# Substitutions in a minibinder against HxsD

The target was HxsD, a His-Xaa-Ser system protein from Burkholderiales.

Target sequence: MTTTVRPLLSGNIRKGSMPEIRFDSTLYSADTIKRALYRMSDRLSADIQTGDGCFICTLHFLPGKSPESIAYDVANFRKEVLDQDLREKIRTETESVRNLILAHAFSKTGLIADEQVSAH

Starting minibinder: MSEEERIAIIRAVLLKLFMKMYGKYAKDSRYRKIVIDVFLDFLEEVKDELERFLDPDTLEEFEKLVEEIKKAYEKDDREFDELMKEFEEELER

Here is the predicted structure of the unmutated complex.
């Protein structure tokens, strides 16, 4: 085992083995990982367990895939998790703006009338 | 406020949101696609939720903004960067 900088993140795959990929549960949500797995479902599947402050993903591949193809899919899975995490963060930034747009879109239907009555 | 003023405010709010997301992530072209995808989904969700309540001019503004972004993105990175500069200049007024 090398310095563990990336011992479980990518090329630790043996023929017939099931690679284990860990994600810090304070940095990623289970839903993010599930969405990434859904997007990769034609190439791999996984079991997700929690432990040690992480989501622990054990990846399964079809028999007979080359080690190179497996390494490629593992790398793509990691990239897909990052992609889904970013999408969720960006989506969260739209929440308050949705409320602001609602307020402006409906301003002539109610808000002005209430303020005019109250001002007296 | 006038209808014209409300539409301008909504456009400015949408552009500010988009430019914030773009400025935060646009250095990587992969992240640019994600920002655009999420923002366009957001625009369609807002339009669908409010379709019964928004006047036609406001709905048209959502559609115009969607089309501007898609058009620039489909062409190339340079044309997209030019659109972002135009948005930034619009917001400075």
């Amino acid at each position: 085992m090398t310095t563990t900088v990336r011992p479980l993140l990518s090329g630790n795959i043996r023929k017939g083995s099931m690679p284990e990929i860990r994600f810090d549960s304070t940095l990623y949500s289970a839903d993010t990982i599930k969405r990434a797995l859904y997007r990769m479902s034609d190439r791999l599947s996984a079991d997700i367990q929690t432990g040690d402050g992480c989501f622990i993903c054990t990846l399964h591949f079809l028999p007979g895939k080359s080690p190179e193809s497996i390494a490629y899919d593992v790398a793509n899975f990691r990239k897909e998790v990052l992609d889904q995490d970013l999408r969720e963060k960006i989506r969260t930034e739209t929440e308050s703006v949705r409320n602001l747009i609602l307020a402006h879109a409906f301003s002539k239907t109610g808000l002005i009338a209430d303020e005019q009555v109250s001002a007296h | 406020m006038s209808e014209e003023e409300r539409i301008a405010i909504i456009r400015a709010v949408l552009l500010k949101l988009f430019m914030k997301m773009y400025g935060k992530y646009a250095k990587d072209s992969r992240y640019r696609k994600i920002v655009i995808d999420v923002f366009l989904d957001f625009l369609e969700e807002v339009k669908d939720e409010l379709e019964r309540f928004l006047d036609p001019d406001t709905l048209e503004e959502f559609e115009k903004l969607v089309e501007e972004i898609k058009k620039a993105y489909e062409k190339d990175d340079r044309e997209f960067d030019e659109l972002m500069k135009e948005f930034e200049e619009e917001l400075e007024r």

All structures and binding effects described here were predicted by computer, and none was measured.

## Mutant 1: L14→M and F42→W

With L14→M in helix 1 and F42→W in helix 2, the binder was predicted to bind more weakly than the starting design. L14 had rested against target I101, and F42 against target T94, V97 and R98. Both replacements were hydrophobic, but their shapes may have fitted poorly. The mutant could not be placed reliably on the target and was dropped.

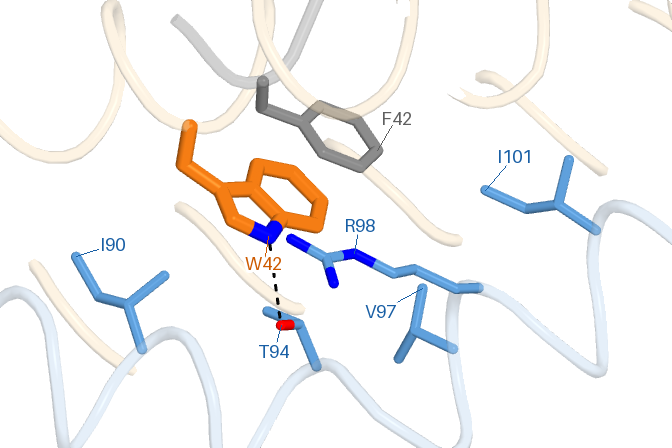
F42→W, with the old side chain gray, the new one orange, and target I90, T94, V97, R98 and I101 blue. Only one of the repeated predictions is pictured each time, with dashes for its possible hydrogen bonds; only those that persist from model to model count as bonds in the text.

## Mutant 2: R6→V and L17→A

Two helix 1 substitutions, R6→V and L17→A, left predicted binding about the same and were not kept. V6 still touched target K108 without placing a positive charge beside it, while the small A17 retained target V97 but lost T94. Reduced repulsion may have offset reduced packing.

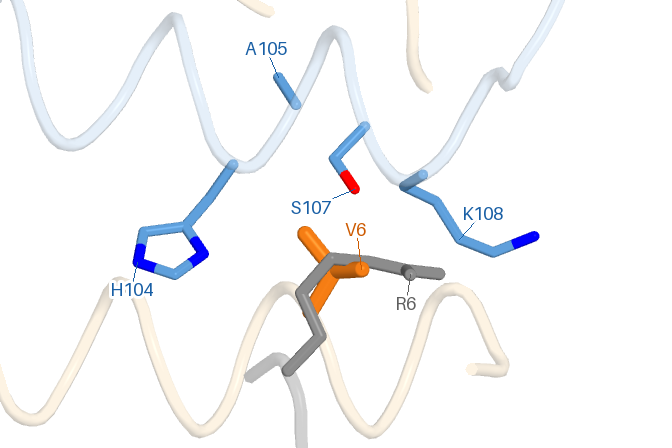
R6→V near target H104, A105, S107 and K108.

## Mutant 3: E3→Q and V38→Y

Combining E3→Q in helix 1 with V38→Y in helix 2 gave much weaker predicted binding. E3 had formed a salt bridge with target K108, and V38 had nestled against target R87, I90 and R91. Tyrosine may have been too bulky there, although no trustworthy complex emerged to show it. The starting design stayed.

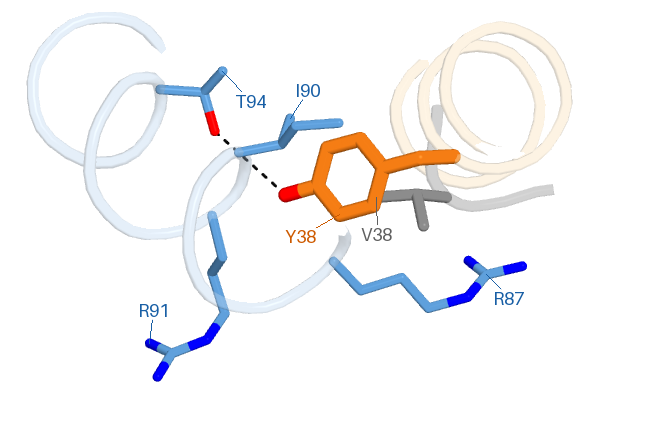
V38→Y beside target R87, I90, R91 and T94.

## Mutant 4: F53→Y

F53→Y, which added a hydroxyl to a helix 2 ring, made little difference to predicted binding and was set aside. The ring exchanged target F106 for L102, trading one hydrophobic partner for another.

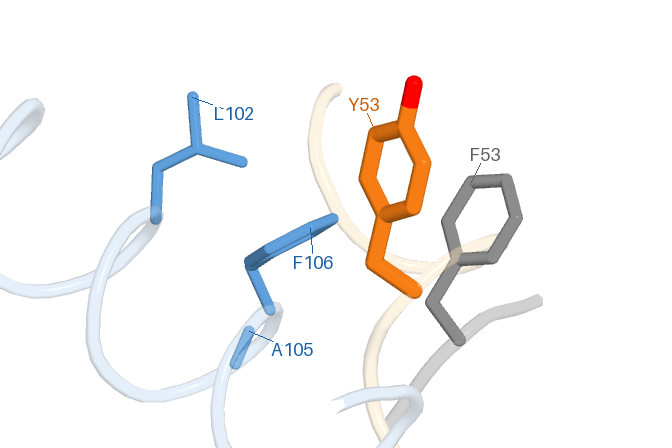
F53→Y with target L102, A105 and F106.

## Mutant 5: L54→F

The mutant carrying L54→F, in the loop after helix 2, was predicted to bind more tightly and became the best design so far. The local contact did not explain this: leucine had packed against target A105, which phenylalanine only grazed. The benefit may have come from a wider adjustment, in which binder I10 and V13 met target I101, binder Y25 reached target K89, and binder R6 no longer sat near the like-charged target K108.

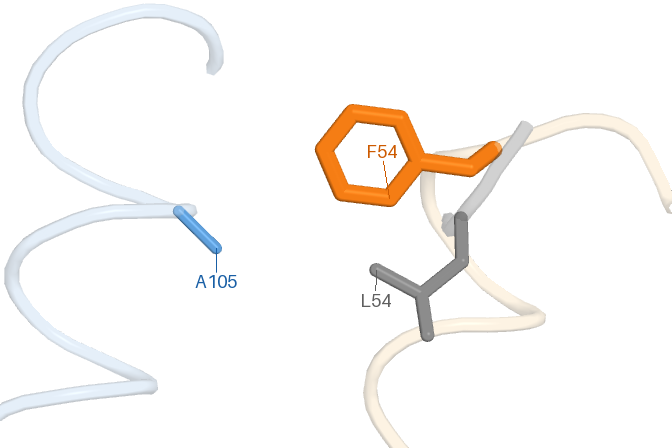
L54→F near target A105, with the old binder superimposed on the new pose.

## Mutant 6: F53→Y

With F54 now next door, F53→Y left predicted binding essentially unchanged and was not adopted. Phenylalanine had touched target F106 and T109, whereas tyrosine touched only F106, and its hydroxyl found no hydrogen-bonding partner on the target.

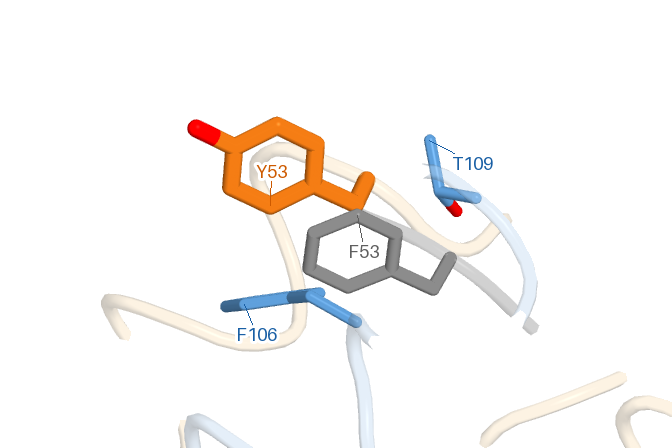
F53→Y beside target F106 and T109.

## Mutant 7: V13→I and M21→L

V13→I and M21→L, both in helix 1, yielded tighter predicted binding and were carried forward. V13 had contacted only target I101, but isoleucine, one carbon larger, also reached target L100 and H104. L21 kept target I90 and exchanged T94 for E93. Binder F42 and V46 also closed on target I101. Fuller hydrophobic packing was a plausible cause, though neither substitution was tested alone.

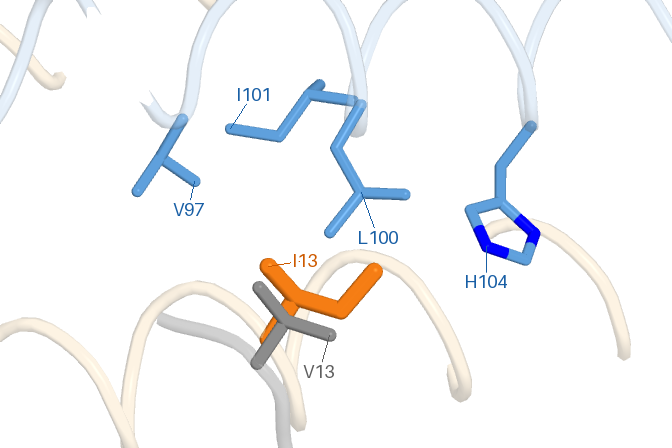
V13→I among target V97, L100, I101 and H104.

## Mutant 8: Y25→L and F42→Y

After Y25→L in helix 1 and F42→Y in helix 2, the binder was predicted to bind far more weakly than the best design so far, and both were discarded. Y25 had lain against target L86, I90 and E93, hydrogen bonding to E93 as a leucine side chain cannot. F42 had packed against target T94, R98 and I101, where a hydroxyl might be hard to accommodate. The modelled complex was too uncertain to reveal new contacts.

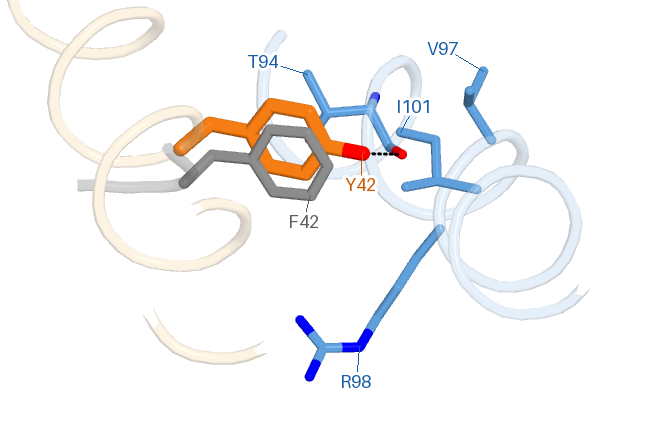
F42→Y with target T94, V97, R98 and I101.

## Mutant 9: Y31→S and F53→Y

The helix 2 pair Y31→S and F53→Y was predicted to tighten binding, making this the best design so far. Serine largely gave up the contact with target L86, and Y53 kept target F106 but lost A105. Elsewhere, binder R30 gained a salt bridge with target D83 and binder Y25 regained target K89, while binder E49 lost its bridge to target R98. F53→Y alone had been neutral on earlier designs, suggesting that the serine or the combination mattered.

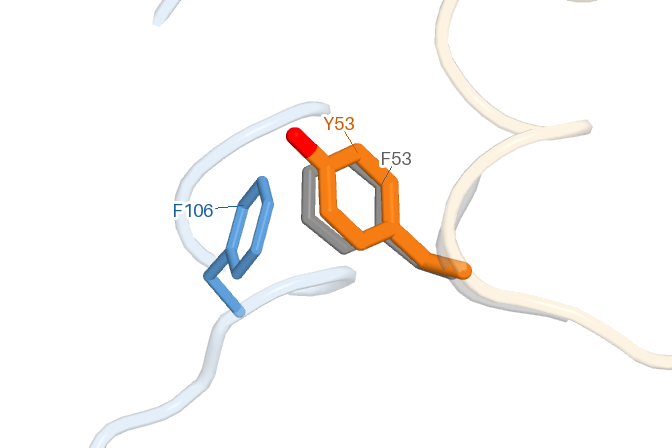
F53→Y beside target F106, with the old binder overlaid on the new pose.

## Mutant 10: I7→L

Predicted binding hardly moved with I7→L in helix 1, so I7 stayed. Neither isomer made a lasting contact with the target.

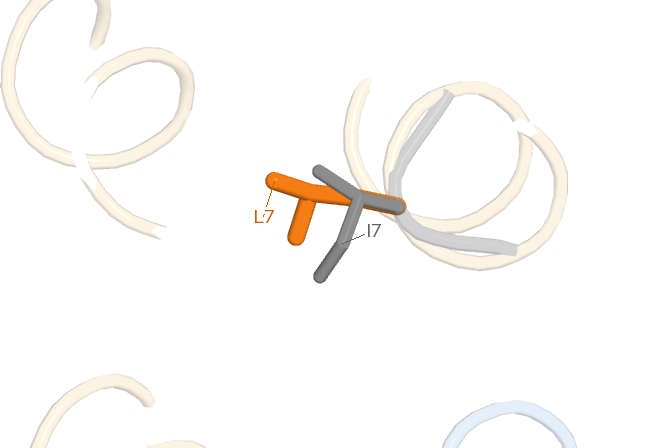
I7→L, with no target residue near enough to draw.

## Mutant 11: V38→Y and F39→R

The adjacent helix 2 substitutions V38→Y and F39→R sharply weakened predicted binding and were rejected. Y38 gained a hydrogen bond to target T94 but lost R87. F39 had brushed target T94, while R39 found no steady partner. Binder K20 and L21 both lost target E93, suggesting that one new hydrogen bond could not pay for the surrounding disruption.

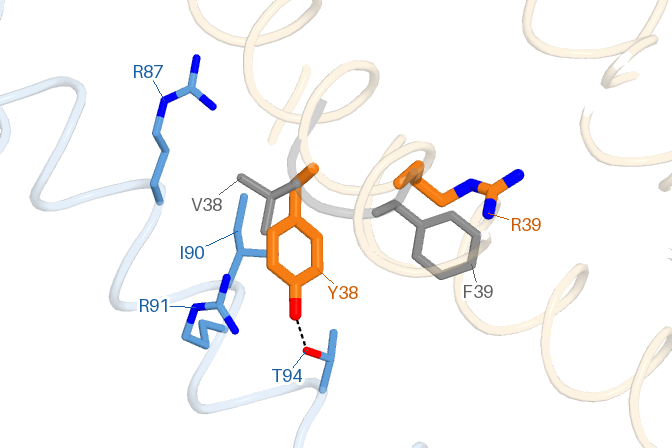
V38→Y and F39→R near target R87, I90, R91 and T94.

## Mutant 12: Y25→Q and E45→Y

A mutant with Y25→Q in helix 1 and E45→Y in helix 2 was predicted to bind much more weakly and went no further. Y25 had spanned target L86, K89, I90 and E93, but glutamine retained only L86 and lost the hydrogen bond to E93. Y45 replaced a salt bridge to target R98 with a hydrogen bond and packing. Removing the negative charge near target E95 apparently did not compensate.

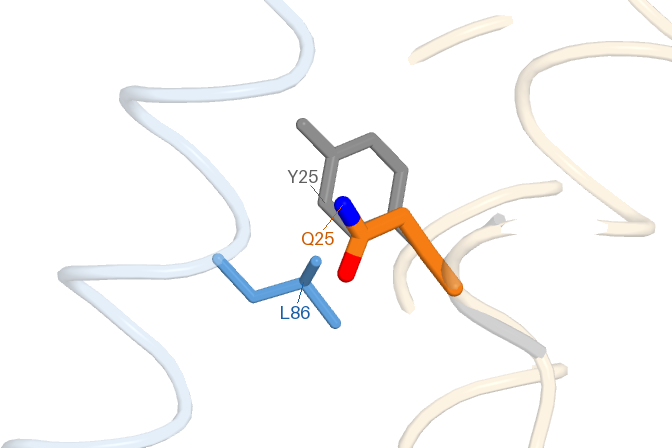
Y25→Q near target L86, with the old binder superimposed on the new pose.

## Mutant 13: F42→T and Y53→L

Replacing two helix 2 rings, through F42→T and Y53→L, led to weaker predicted binding, so both rings stayed. T42 hydrogen bonded to target T94 but fell short of R98 and I101. L53 still touched target F106 and added A105. Lost packing at position 42 was a likely cause, although it was not isolated.

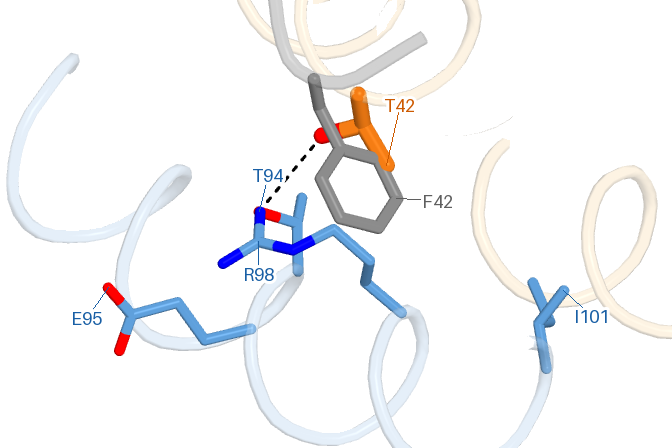
F42→T with target T94, E95, R98 and I101.

## Mutant 14: I34→M and F54→L

I34→M in helix 2, together with the loop reversal F54→L, was predicted to weaken binding and was not kept. The immediate partners did not change: target D83, L86 and R87 for position 34, and target A105 for position 54. Elsewhere, binder V35 lost target I90 and binder F42 lost target I101, though other contacts formed. The result fitted the earlier preference for F54, but methionine may also have contributed.

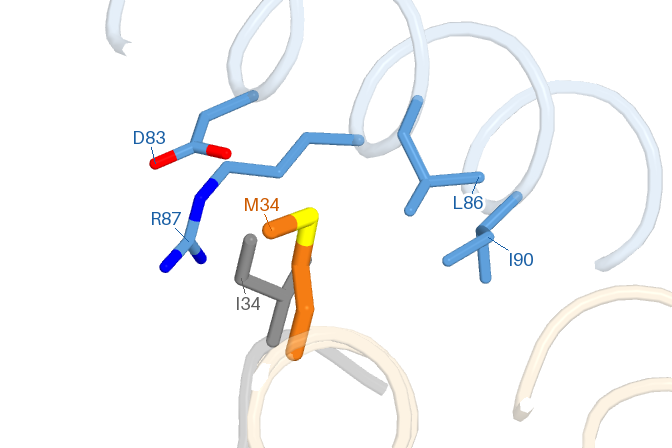
I34→M beside target D83, L86, R87 and I90.

## Mutant 15: L59→I

With L59→I in helix 3, predicted binding roughly matched the best design so far, which was retained. Neither side chain consistently reached the target.

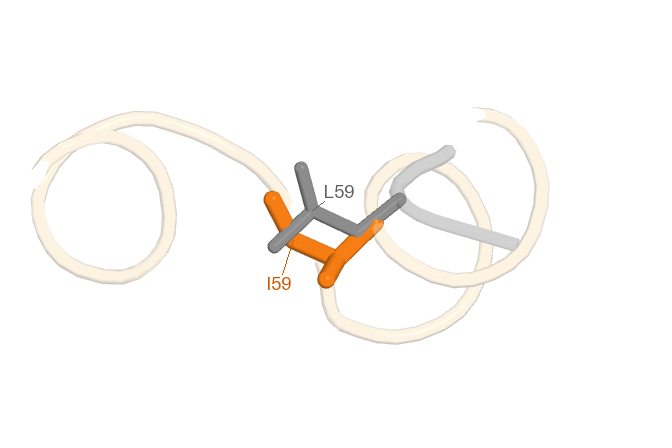
L59→I, with the old binder overlaid on the new pose and no target residue close enough to show.

## Mutant 16: V38→W

On its own, V38→W in helix 2 gave a mutant predicted to bind far more weakly, so valine stayed. Tryptophan kept target I90 and reached T94 but lost R87 and R91. As in mutant 11, binder K20 and L21 parted from target E93. A large ring here probably wedged the neighboring interface apart.

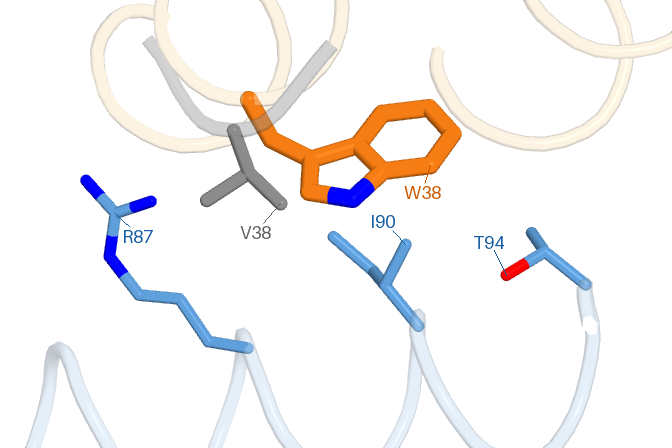
V38→W near target R87, I90 and T94, with the old binder laid over the new pose.

## Mutant 17: I9→V and K20→P

I9→V and K20→P in helix 1 weakened predicted binding and were dropped. Valine preserved the contact with target H104, but proline removed the salt bridge to target E93. Lacking a backbone amide hydrogen, proline may also have distorted the helix, consistent with binder L21 losing target I90.

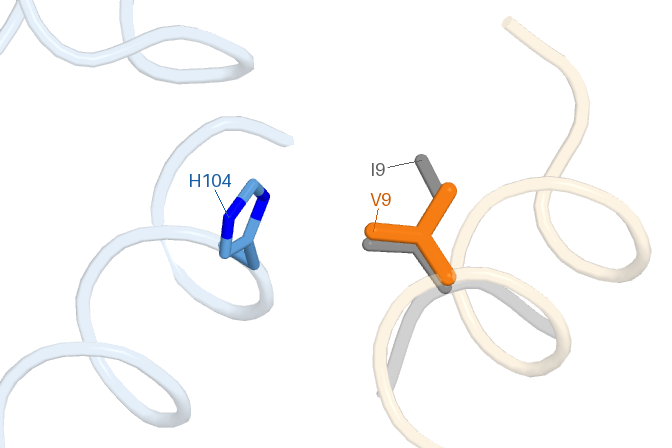
I9→V beside target H104.

## Mutant 18: E3→K and D37→E

E3→K in helix 1 and D37→E in helix 2 had no appreciable effect on predicted binding and were left out. Position 3 had no stable target contact with either charge, and the longer E37 maintained the salt bridge to target R87.

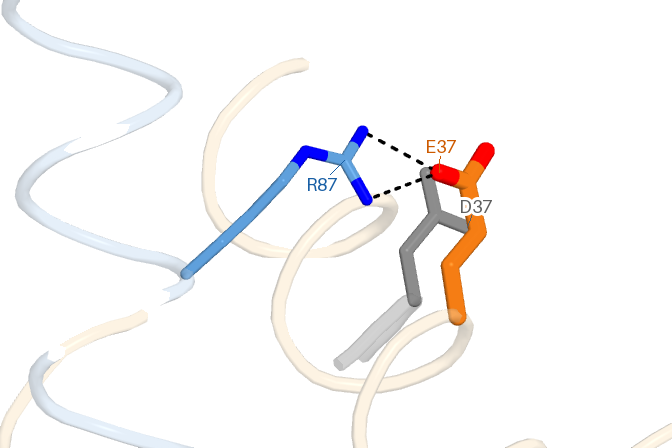
D37→E beside target R87.

## The final design

The best design overall was mutant 9, carrying V13→I, M21→L, Y31→S, F53→Y and L54→F. It was predicted to bind far more tightly than the starting design, with a confidently modelled interface.

Final sequence: MSEEERIAIIRAILLKLFMKLYGKYAKDSRSRKIVIDVFLDFLEEVKDELERYFDPDTLEEFEKLVEEIKKAYEKDDREFDELMKEFEEELER

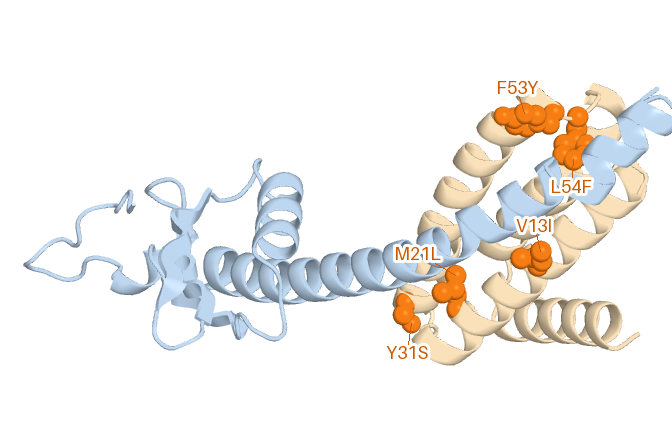
The final complex, with the target pale blue, the binder pale orange and the substituted side chains as orange spheres.

## What HxsD wants from a binder

The predictions favored close hydrophobic packing along the target's helical surface from L86 to F106. Binder I10, I13, L14, F42 and V46 surrounded target I101, binder L17 covered target T94 and V97, and binder L21, Y25, V35 and V38 gathered around target I90. Salt bridges flanked this core, linking binder K20 and K24 to target E93, and binder R30, D37 and E45 to target D83, R87 and R98, respectively.

On the binder, the clearest predicted preferences were compact valine at 38 and phenylalanine at 54. Paired substitutions, which were less conclusive, favored isoleucine at 13 with leucine at 21, a hydrogen-bonding tyrosine at 25, serine at 31 and phenylalanine at 42. Position 53 accepted phenylalanine or tyrosine, and conservative changes away from the interface offered little. The predictions argued against bulky rings at 38 and, more tentatively, against losing the ring at 25, reshaping F42 or putting proline at 20.